# Design review of a minibinder for a Saccharibacillus Ni2+-binding GTPase

## The target and its site

The target was a Ni2+-binding GTPase from Saccharibacillus, and the sequence used may represent a single domain of it.

Target sequence: MSEHQADDAERLERLRTRVELESGEAEWLEGLLNRLAETEAQNKRLREALLKANGRKPTMSTKLRDALYE

The site was extended and mostly helical. It took in the target's first helix from Asp8 to Arg18, a loop from Val19 to Leu21, a long helical stretch from Glu25 to Arg56, and the C-terminal segment. The binder had 86 residues, arranged as two helices joined by a loop.

Starting binder: SSEEEALRQLRSILDNLEAQIDRKEEEIAATKRLIEAMAEESPGDEEMMRELEAYLAENEANSAALAELRAGYEVLDAKVAKLEAQ

Co-folded model of the target and the binder:
Amino acid sequence: MSEHQADDAERLERLRTRVELESGEAEWLEGLLNRLAETEAQNKRLREALLKANGRKPTMSTKLRDALYE
Amino acid sequence: SSEEEALRQLRSILDNLEAQIDRKEEEIAATKRLIEAMAEESPGDEEMMRELEAYLAENEANSAALAELRAGYEVLDAKVAKLEAQ
């Protein structure tokens, strides 16, 4: 998924002048792509932290196990 | 024309962006359910409850950021649709 985001950013950069987007609109799209990448990284970090916190428990209930594998 | 091809490529980028936003919304909802399940398994564990509250706040911030992304996507989608109609 991050590889697609990097490709999209490169494609957008090449397209900015061809499509004649207003400068604010192109900046918005670049910003959206960057913020999406940031959100992906933040969510991955959060889930890793939750798994680490859960691993400190001696046993895992079936309910918690099911929530992990939704 | 070259402009038409550029618009088709931009549409492809926007469609991919929407799909990724949808996927991240699902991940955020699943993360919230995980936090809730961990809280139910940890009654009386004050240290774990404090950690889960912090994680929930972080997940809510991620959700708010994603909602801003969707709002921005919708504005750009409407603009591209107008350009496609020209």
């Amino acid at each position: 998924m991050s590889e697609h985001q990097a490709d999209d950013a490169e494609r957008l950069e090449r397209l900015r002048t061809r499509v004649e987007l207003e400068s604010g609109e192109a900046e918005w799209l670049e910003g959206l792509l960057n913020r999406l990448a940031e959100t992906e990284a933040q969510n991955k970090r959060l889930r890793e932290a939750l798994l680490k916190a859960n691993g400190r428990k001696p046993t895992m209930s079936t309910k918690l196990r099911d929530a992990l594998y939704e | 024309s070259s402009e038409e091809e550029a618009l088709r490529q931009l549409r492809s980028i926007l469609d991919n962006l929407e799909a990724q936003i949808d996927r991240k919304e699902e991940e955020i909802a699943a993360t919230k359910r995980l936090i809730e399940a961990m809280a139910e398994e940890s009654p009386g564990d004050e240290e774990m409850m404090r950690e889960l509250e912090a994680y929930l706040a972080e997940n809510e911030a991620n959700s708010a950021a994603l909602a801003e992304l969707r709002a921005g996507y919708e504005v750009l989608d409407a603009k591209v649709a107008k350009l496609e109609a020209q």

All structures were computed, and every statement about binding rests on a prediction for the interface, with nothing measured. Each trial made one mutation in the binder and was compared with the parent, meaning the best design up to that point.

## Along the binder's helices and loop

In trial 1, the N59T variant was expected to bind about as well as the parent. The starting design could not be placed reliably on the target, so Asn59 in helix 2 had no contacts to compare. The new threonine only grazed target Leu46, and the mutation was not kept.

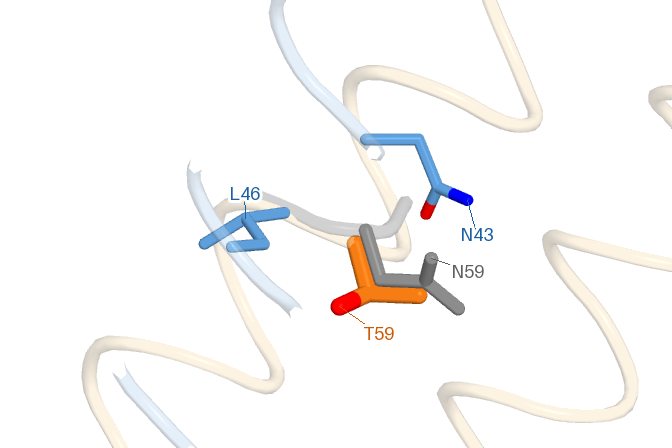
N59T is shown near target Asn43 and Leu46, with the old side chain in gray, the new one in orange and target residues in blue. The close-ups each come from a single predicted structure, whose polar contacts are dashed; the discussion ignores those that don't recur across predictions.

Set against the parent, Y73E in trial 2 ranked about equally for predicted binding. It exchanged an aromatic ring in helix 2 for an acid, but neither version gave a dependable model of the complex.

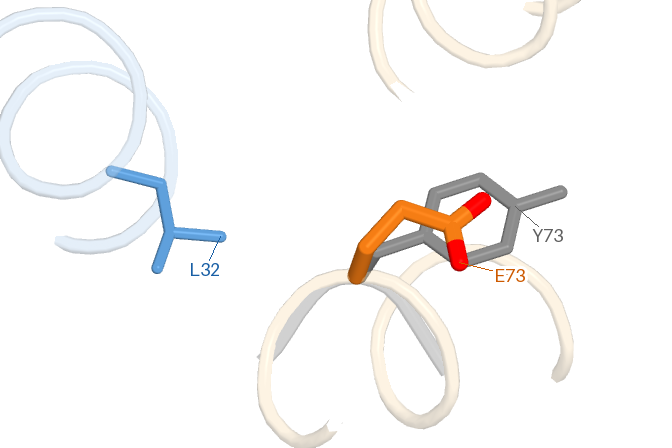
Y73E is shown with target Leu32.

With S42E in the sequence in trial 3, predicted affinity was essentially unchanged. A small hydroxyl side chain in the binder's loop became a longer, charged one, and the binder's placement remained uncertain.

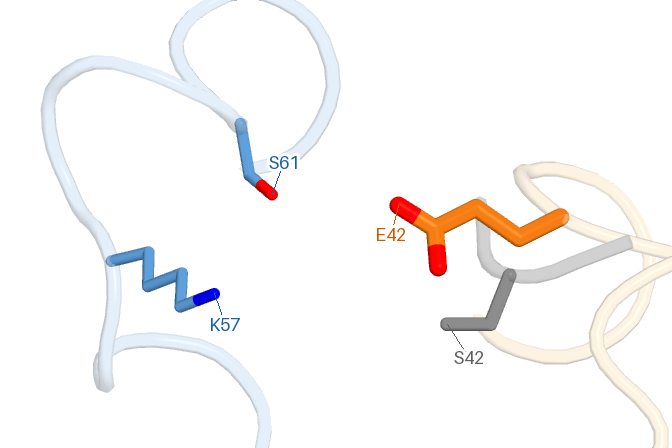
S42E is shown with target Lys57 and Ser61.

For E68K in trial 4, binding was expected to stay level with the parent. This reversed a charge on helix 2, but no partner could be assigned with confidence to either the glutamate or the lysine.

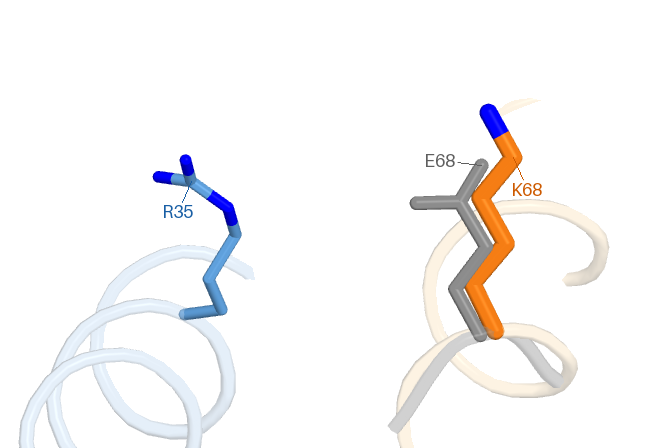
E68K is shown with target Arg35.

Compared with the parent, I13V in trial 5 ranked about the same for computed binding. Valine kept this helix 1 position branched and hydrophobic while removing a carbon. With neither design reliably docked, the tie said little about the size preferred in a formed interface.

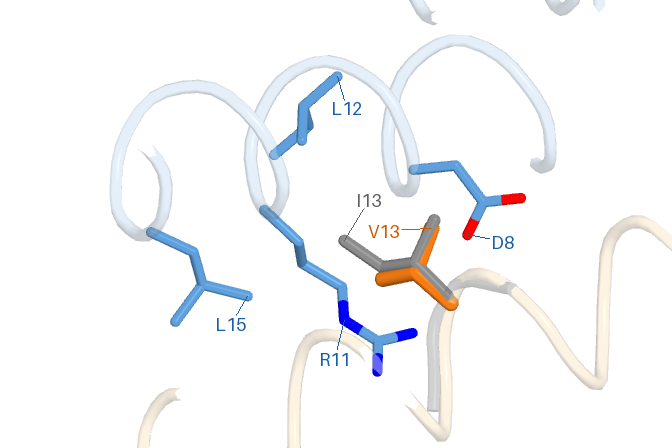
I13V is shown with target Asp8, Arg11, Leu12 and Leu15.

Once A30G was introduced in trial 6, modelled affinity stayed about where it was. Ala30 in helix 1 had no assignable contacts, and the glycine only brushed target Arg47 and Ala67. The starting design remained the parent.

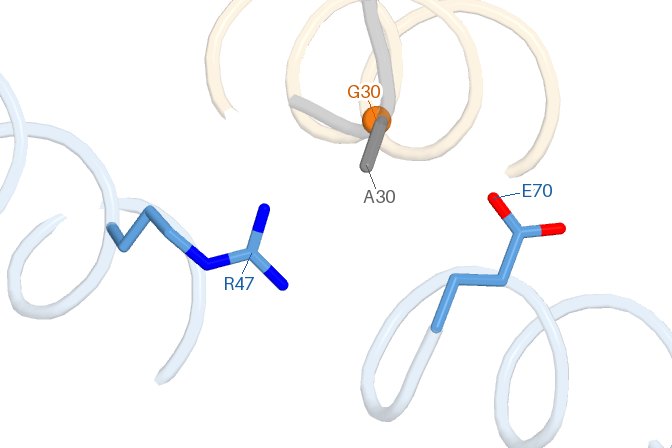
A30G is shown with target Arg47 and Glu70.

## The length of binder helix 1

With Q9E in trial 7, binding was expected to increase relative to the parent. Where the Gln9 design had lacked a settled placement, Glu9 formed a salt bridge with target Arg11 and rested against that residue and target Leu15. Glutamine and glutamate are nearly the same size, so the added negative charge probably helped locate the binder against the arginine. Q9E was carried forward.

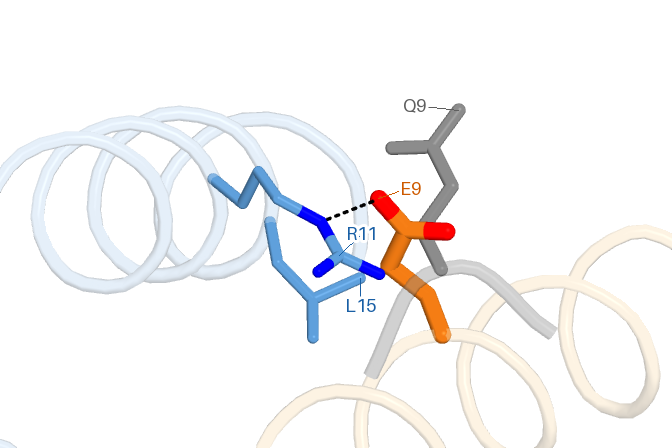
Q9E is shown with target Arg11 and Leu15.

Against this new parent, I35V in trial 8 ranked lower for predicted binding. Binder Ile35 had lain against target Leu50, whereas the valine variant could no longer be positioned with confidence. The shorter side chain may have left a gap in a hydrophobic contact that the complex depended on. Isoleucine was retained.

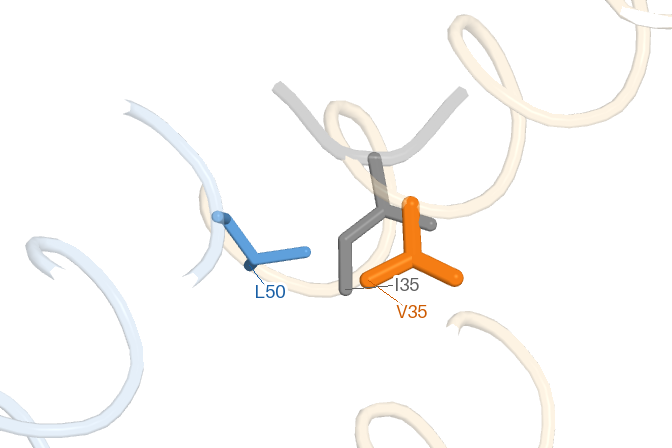
I35V is shown with target Leu50.

Once E3R was in the sequence in trial 9, predicted affinity was higher. Binder Glu3 had no consistent partner, but Arg3 lay alongside target Glu20 and formed a salt bridge with it. Binder Leu7 also met target Val19 and binder Leu83 met target Glu20, although the bridge from binder Glu68 to target Arg35 was lost. A positive charge facing the acidic loop residue plausibly drew both ends of the binder closer. E3R joined Q9E in the parent.

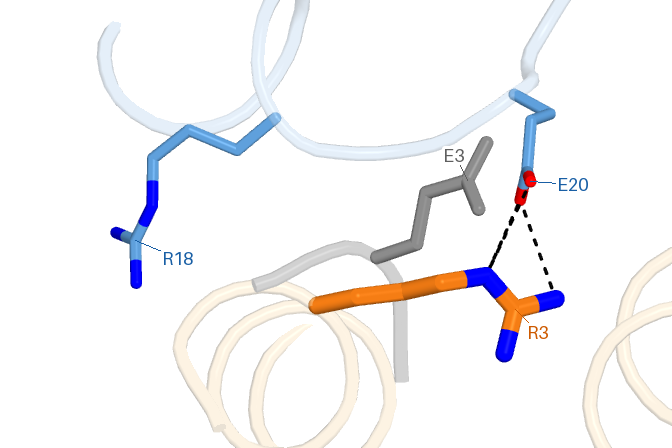
E3R is shown with target Arg18 and Glu20.

For Q20G in trial 10, binding was expected to rise far above that of the parent. Binder Gln20 had hydrogen-bonded to target Gln5 and leaned on target Leu36, while glycine scarcely reached that leucine. Elsewhere, binder Leu17 gained contact with target Leu33, and binder Glu68 recovered its bridge to target Arg35. Binder Glu9 lost its packing against target Arg11 but kept the salt bridge.

Glycine usually destabilizes a helix, and here it also removed a hydrogen bond. One reading is that the glutamine had crowded the interface, and that removing it let neighboring leucines fit together. Q20G was carried forward with the other two mutations.

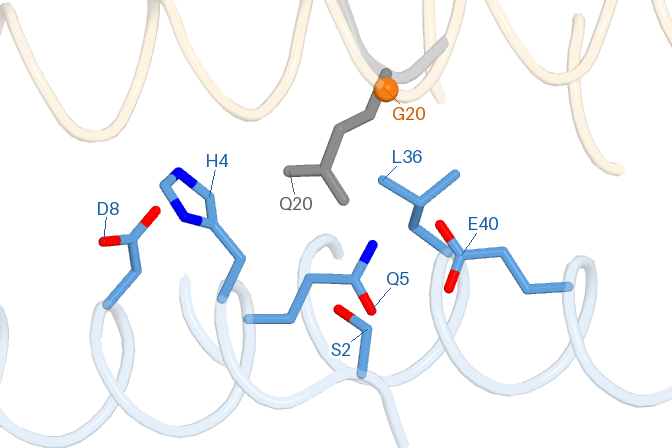
Q20G is shown with target Ser2, His4, Gln5, Asp8, Leu36 and Glu40.

## Facing the target's first helix and loop

Benchmarked against the updated parent, A6E in trial 11 ranked lower for predicted binding. Binder Ala6 had sat against target Arg18. Glutamate touched both that arginine and target Leu15 but formed no salt bridge, and binder Leu7 lost target Val19. The extra bulk seemed to disturb the fit beside the loop without providing a charge pair in return.

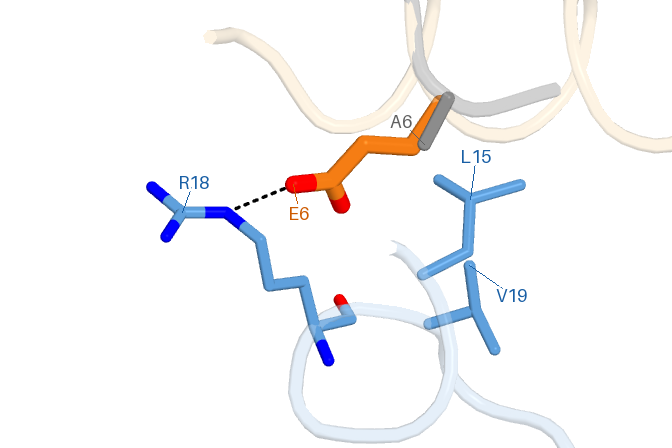
A6E is shown with target Leu15, Arg18 and Val19.

With I13K in place in trial 12, computed affinity was lower. Binder Ile13 had nestled among target Asp8, Arg11, Leu12 and Leu33. Lysine instead contacted target Leu29 and Leu33 and paired with target Glu30. At the target's loop, Glu20 lost its bridge to binder Arg3 and its contact with binder Leu83, and Leu21 lost binder Lys79. The new salt bridge apparently could not make up for placing a charge in a largely hydrophobic cluster.

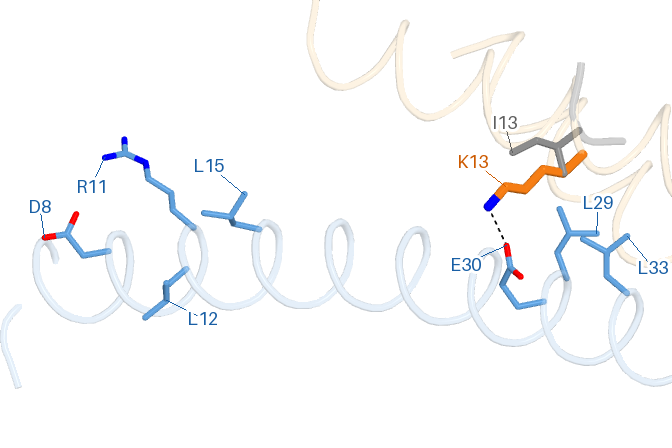
I13K is shown with target Asp8, Arg11, Leu12, Leu15, Leu29, Glu30 and Leu33.

The E9K variant of trial 13 was expected to bind less well than the parent. The bridge from binder Glu9 to target Arg11 gave way to a lysine contact with target Leu15. Binder Ile13 lost target Arg11 and Leu12, and binder Leu14 lost target Leu29, though binder Asn62 gained a hydrogen bond to target Asn43. Facing the arginine with a like charge probably loosened the surrounding packing.

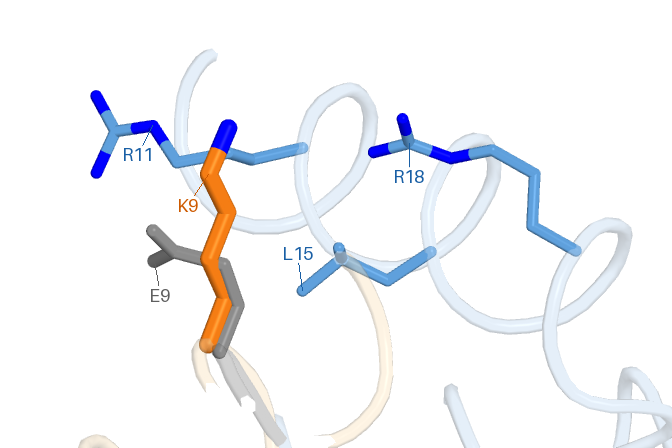
E9K is shown with target Arg11, Leu15 and Arg18.

Relative to the parent, A6I in trial 14 ranked lower for modelled binding. Isoleucine contacted target Glu20 in place of alanine's partner, target Arg18. Binder Lys79 gained target Trp28, but binder Arg3 lost its salt bridge, and binder Leu7 and Leu14 parted from target Val19 and Leu29, respectively. Since acidic and hydrophobic replacements both fared worse, size was the likely constraint at position 6.

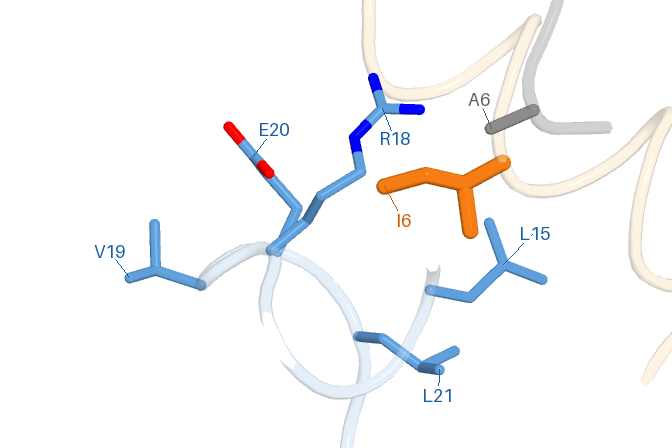
A6I is shown with target Leu15, Arg18, Val19, Glu20 and Leu21.

Once L10M was introduced in trial 15, predicted affinity fell. Binder Leu10 had fitted against target Leu15 and Leu21, whereas methionine lay against target Glu25 and Ala26. New contacts appeared, including binder Leu7 with target Leu21, but the Arg3 salt bridge was lost, as were the contacts of binder Ala6 and Leu7 with target Arg18 and Val19. Branched leucine may have held this corner in register better than the longer, more flexible methionine.

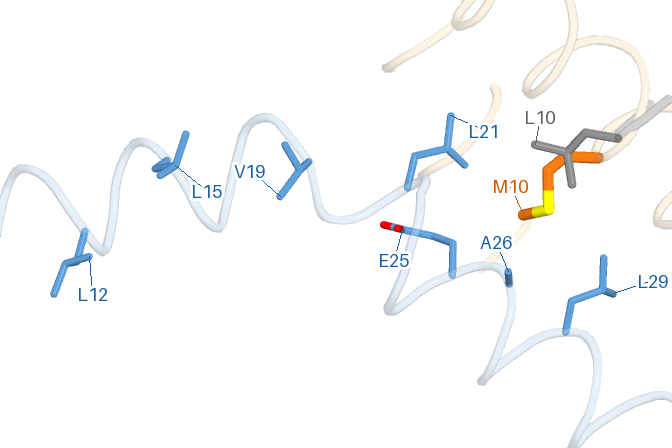
L10M is shown with target Leu12, Leu15, Val19, Leu21, Glu25, Ala26 and Leu29.

For I13N in trial 16, binding was expected to drop far below that of the parent. Asparagine gave up isoleucine's contacts with target Asp8, Arg11, Leu12 and Leu33 and touched only target Leu29. Binder Leu76 gained target Glu25, but binder Ala6, Leu7 and Lys79 lost target Arg18, Val19 and Leu21, respectively.

Together with I13K, this suggested that position 13 needed nonpolar surface, which lysine's long chain could partly supply and a short amide could not. The parent remained unchanged.

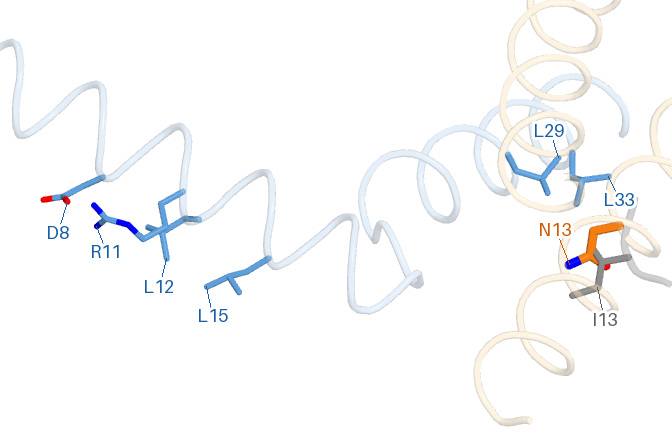
I13N is shown with target Asp8, Arg11, Leu12, Leu15, Leu29 and Leu33.

## At and near the binder's ends

Set beside the parent, S2W in trial 17 ranked about equally for predicted binding. Binder Ser2 had only skimmed target Arg18, while tryptophan lay against it and made a backbone hydrogen bond to it. However, binder Ser42 lost its hydrogen bond to target Lys57, and binder Lys79 lost target Leu21. The gains and losses may have cancelled, and serine was retained.

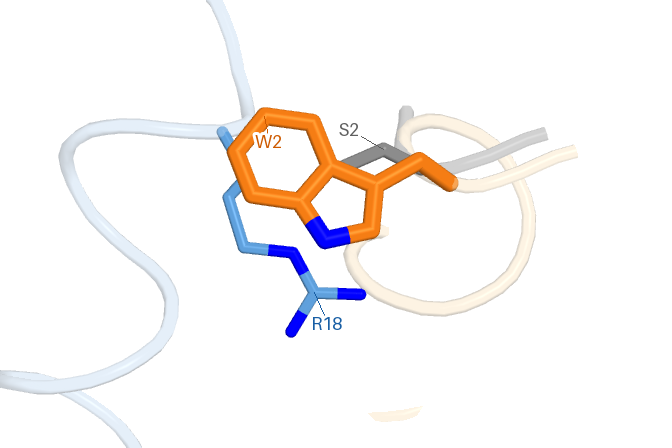
S2W is shown with target Arg18.

With L83Y in the sequence in trial 18, computed affinity was lower. Binder Leu83, near the end of helix 2, had rested on target Glu20. Tyrosine instead met target Leu21 and hydrogen-bonded to target Glu25. Binder Ala6 gained target Val19 and binder Glu41 bridged to target Lys57, but the Arg3 salt bridge and the loop contacts of binder Leu7 and Lys79 were lost. The larger ring probably shifted the way the binder's ends held the target's loop.

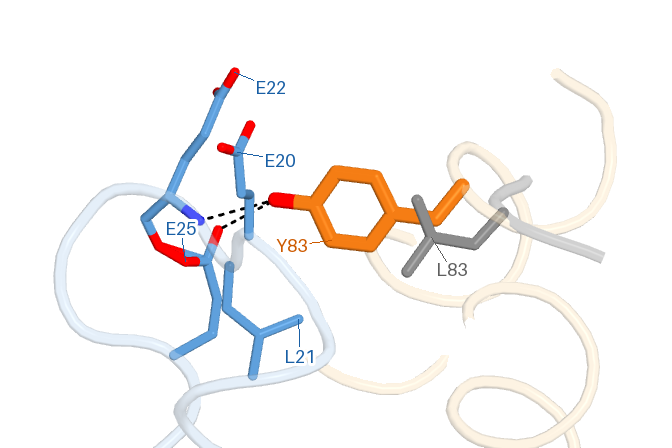
L83Y is shown with target Glu20, Leu21, Glu22 and Glu25.

In trial 19, E9W was expected to weaken binding relative to the parent. Tryptophan covered target Arg11 and Leu15 but could not replace glutamate's salt bridge. Binder Ala6 lost target Arg18, and binder Ile13 lost target Arg11 and Leu12. Glutamate had now outranked glutamine, lysine and tryptophan, which pointed to negative charge as the useful property at position 9.

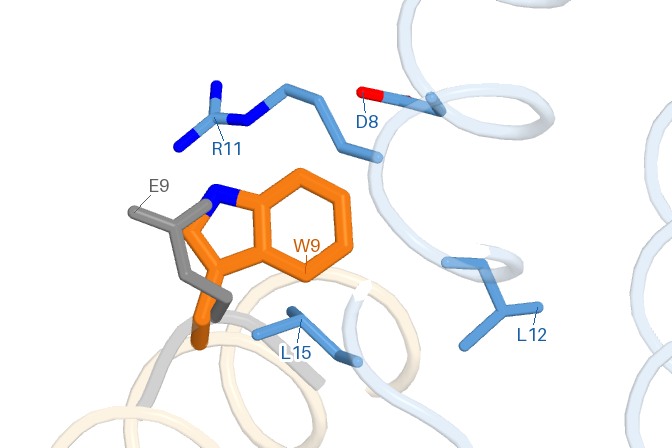
E9W is shown with target Asp8, Arg11, Leu12 and Leu15.

## The whole interface

The best design carried E3R, Q9E and Q20G. It ranked far above the start for predicted binding, and its interface was modelled with confidence.

Final binder: SSREEALRELRSILDNLEAGIDRKEEEIAATKRLIEAMAEESPGDEEMMRELEAYLAENEANSAALAELRAGYEVLDAKVAKLEAQ

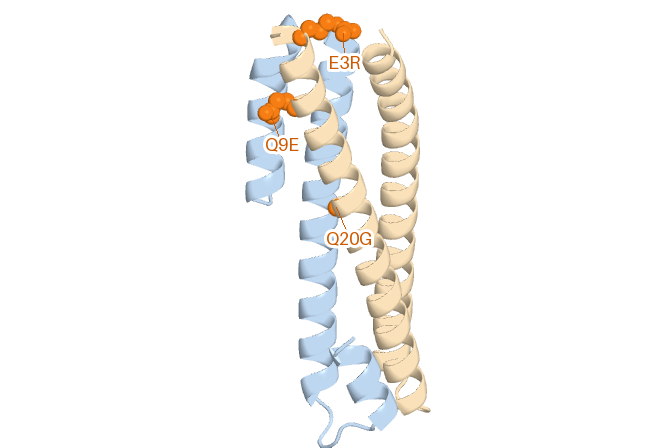
The final complex is shown with the target in pale blue, the binder in pale orange and the side chains that differ from the start as orange spheres.

The predictions favored a hydrophobic strip along binder helix 1, flanked by matched charges. The preferred nonpolar residues were leucine at binder position 10 against target Leu15 and Leu21, isoleucine at 13 against target Leu12 and Leu33, and isoleucine at 35 against target Leu50. The preferred charges were glutamate at 9 for target Arg11 and arginine at 3 for target Glu20. Small residues suited two positions, alanine at 6 and glycine at 20, and the glycine brought the largest predicted gain.

In the final model, binder Leu17, Leu34, Met38, Tyr55, Leu69 and Leu76 extended the hydrophobic surface along the target's long helix. Binder Glu51, Glu58 and Glu68 paired with target Arg56, Arg45 and Arg35, respectively. These contacts were not tested individually in a confidently placed complex, so their importance was less certain.

The predictions disfavored polar residues at binder position 13, loss of the acid at 9, added bulk at 6, methionine at 10, valine at 35 and tyrosine in place of leucine at 83. Several of those mutations made new contacts while disrupting existing ones, and overall the predictions favored side chains that preserved the close fit around the target's first helix and loop.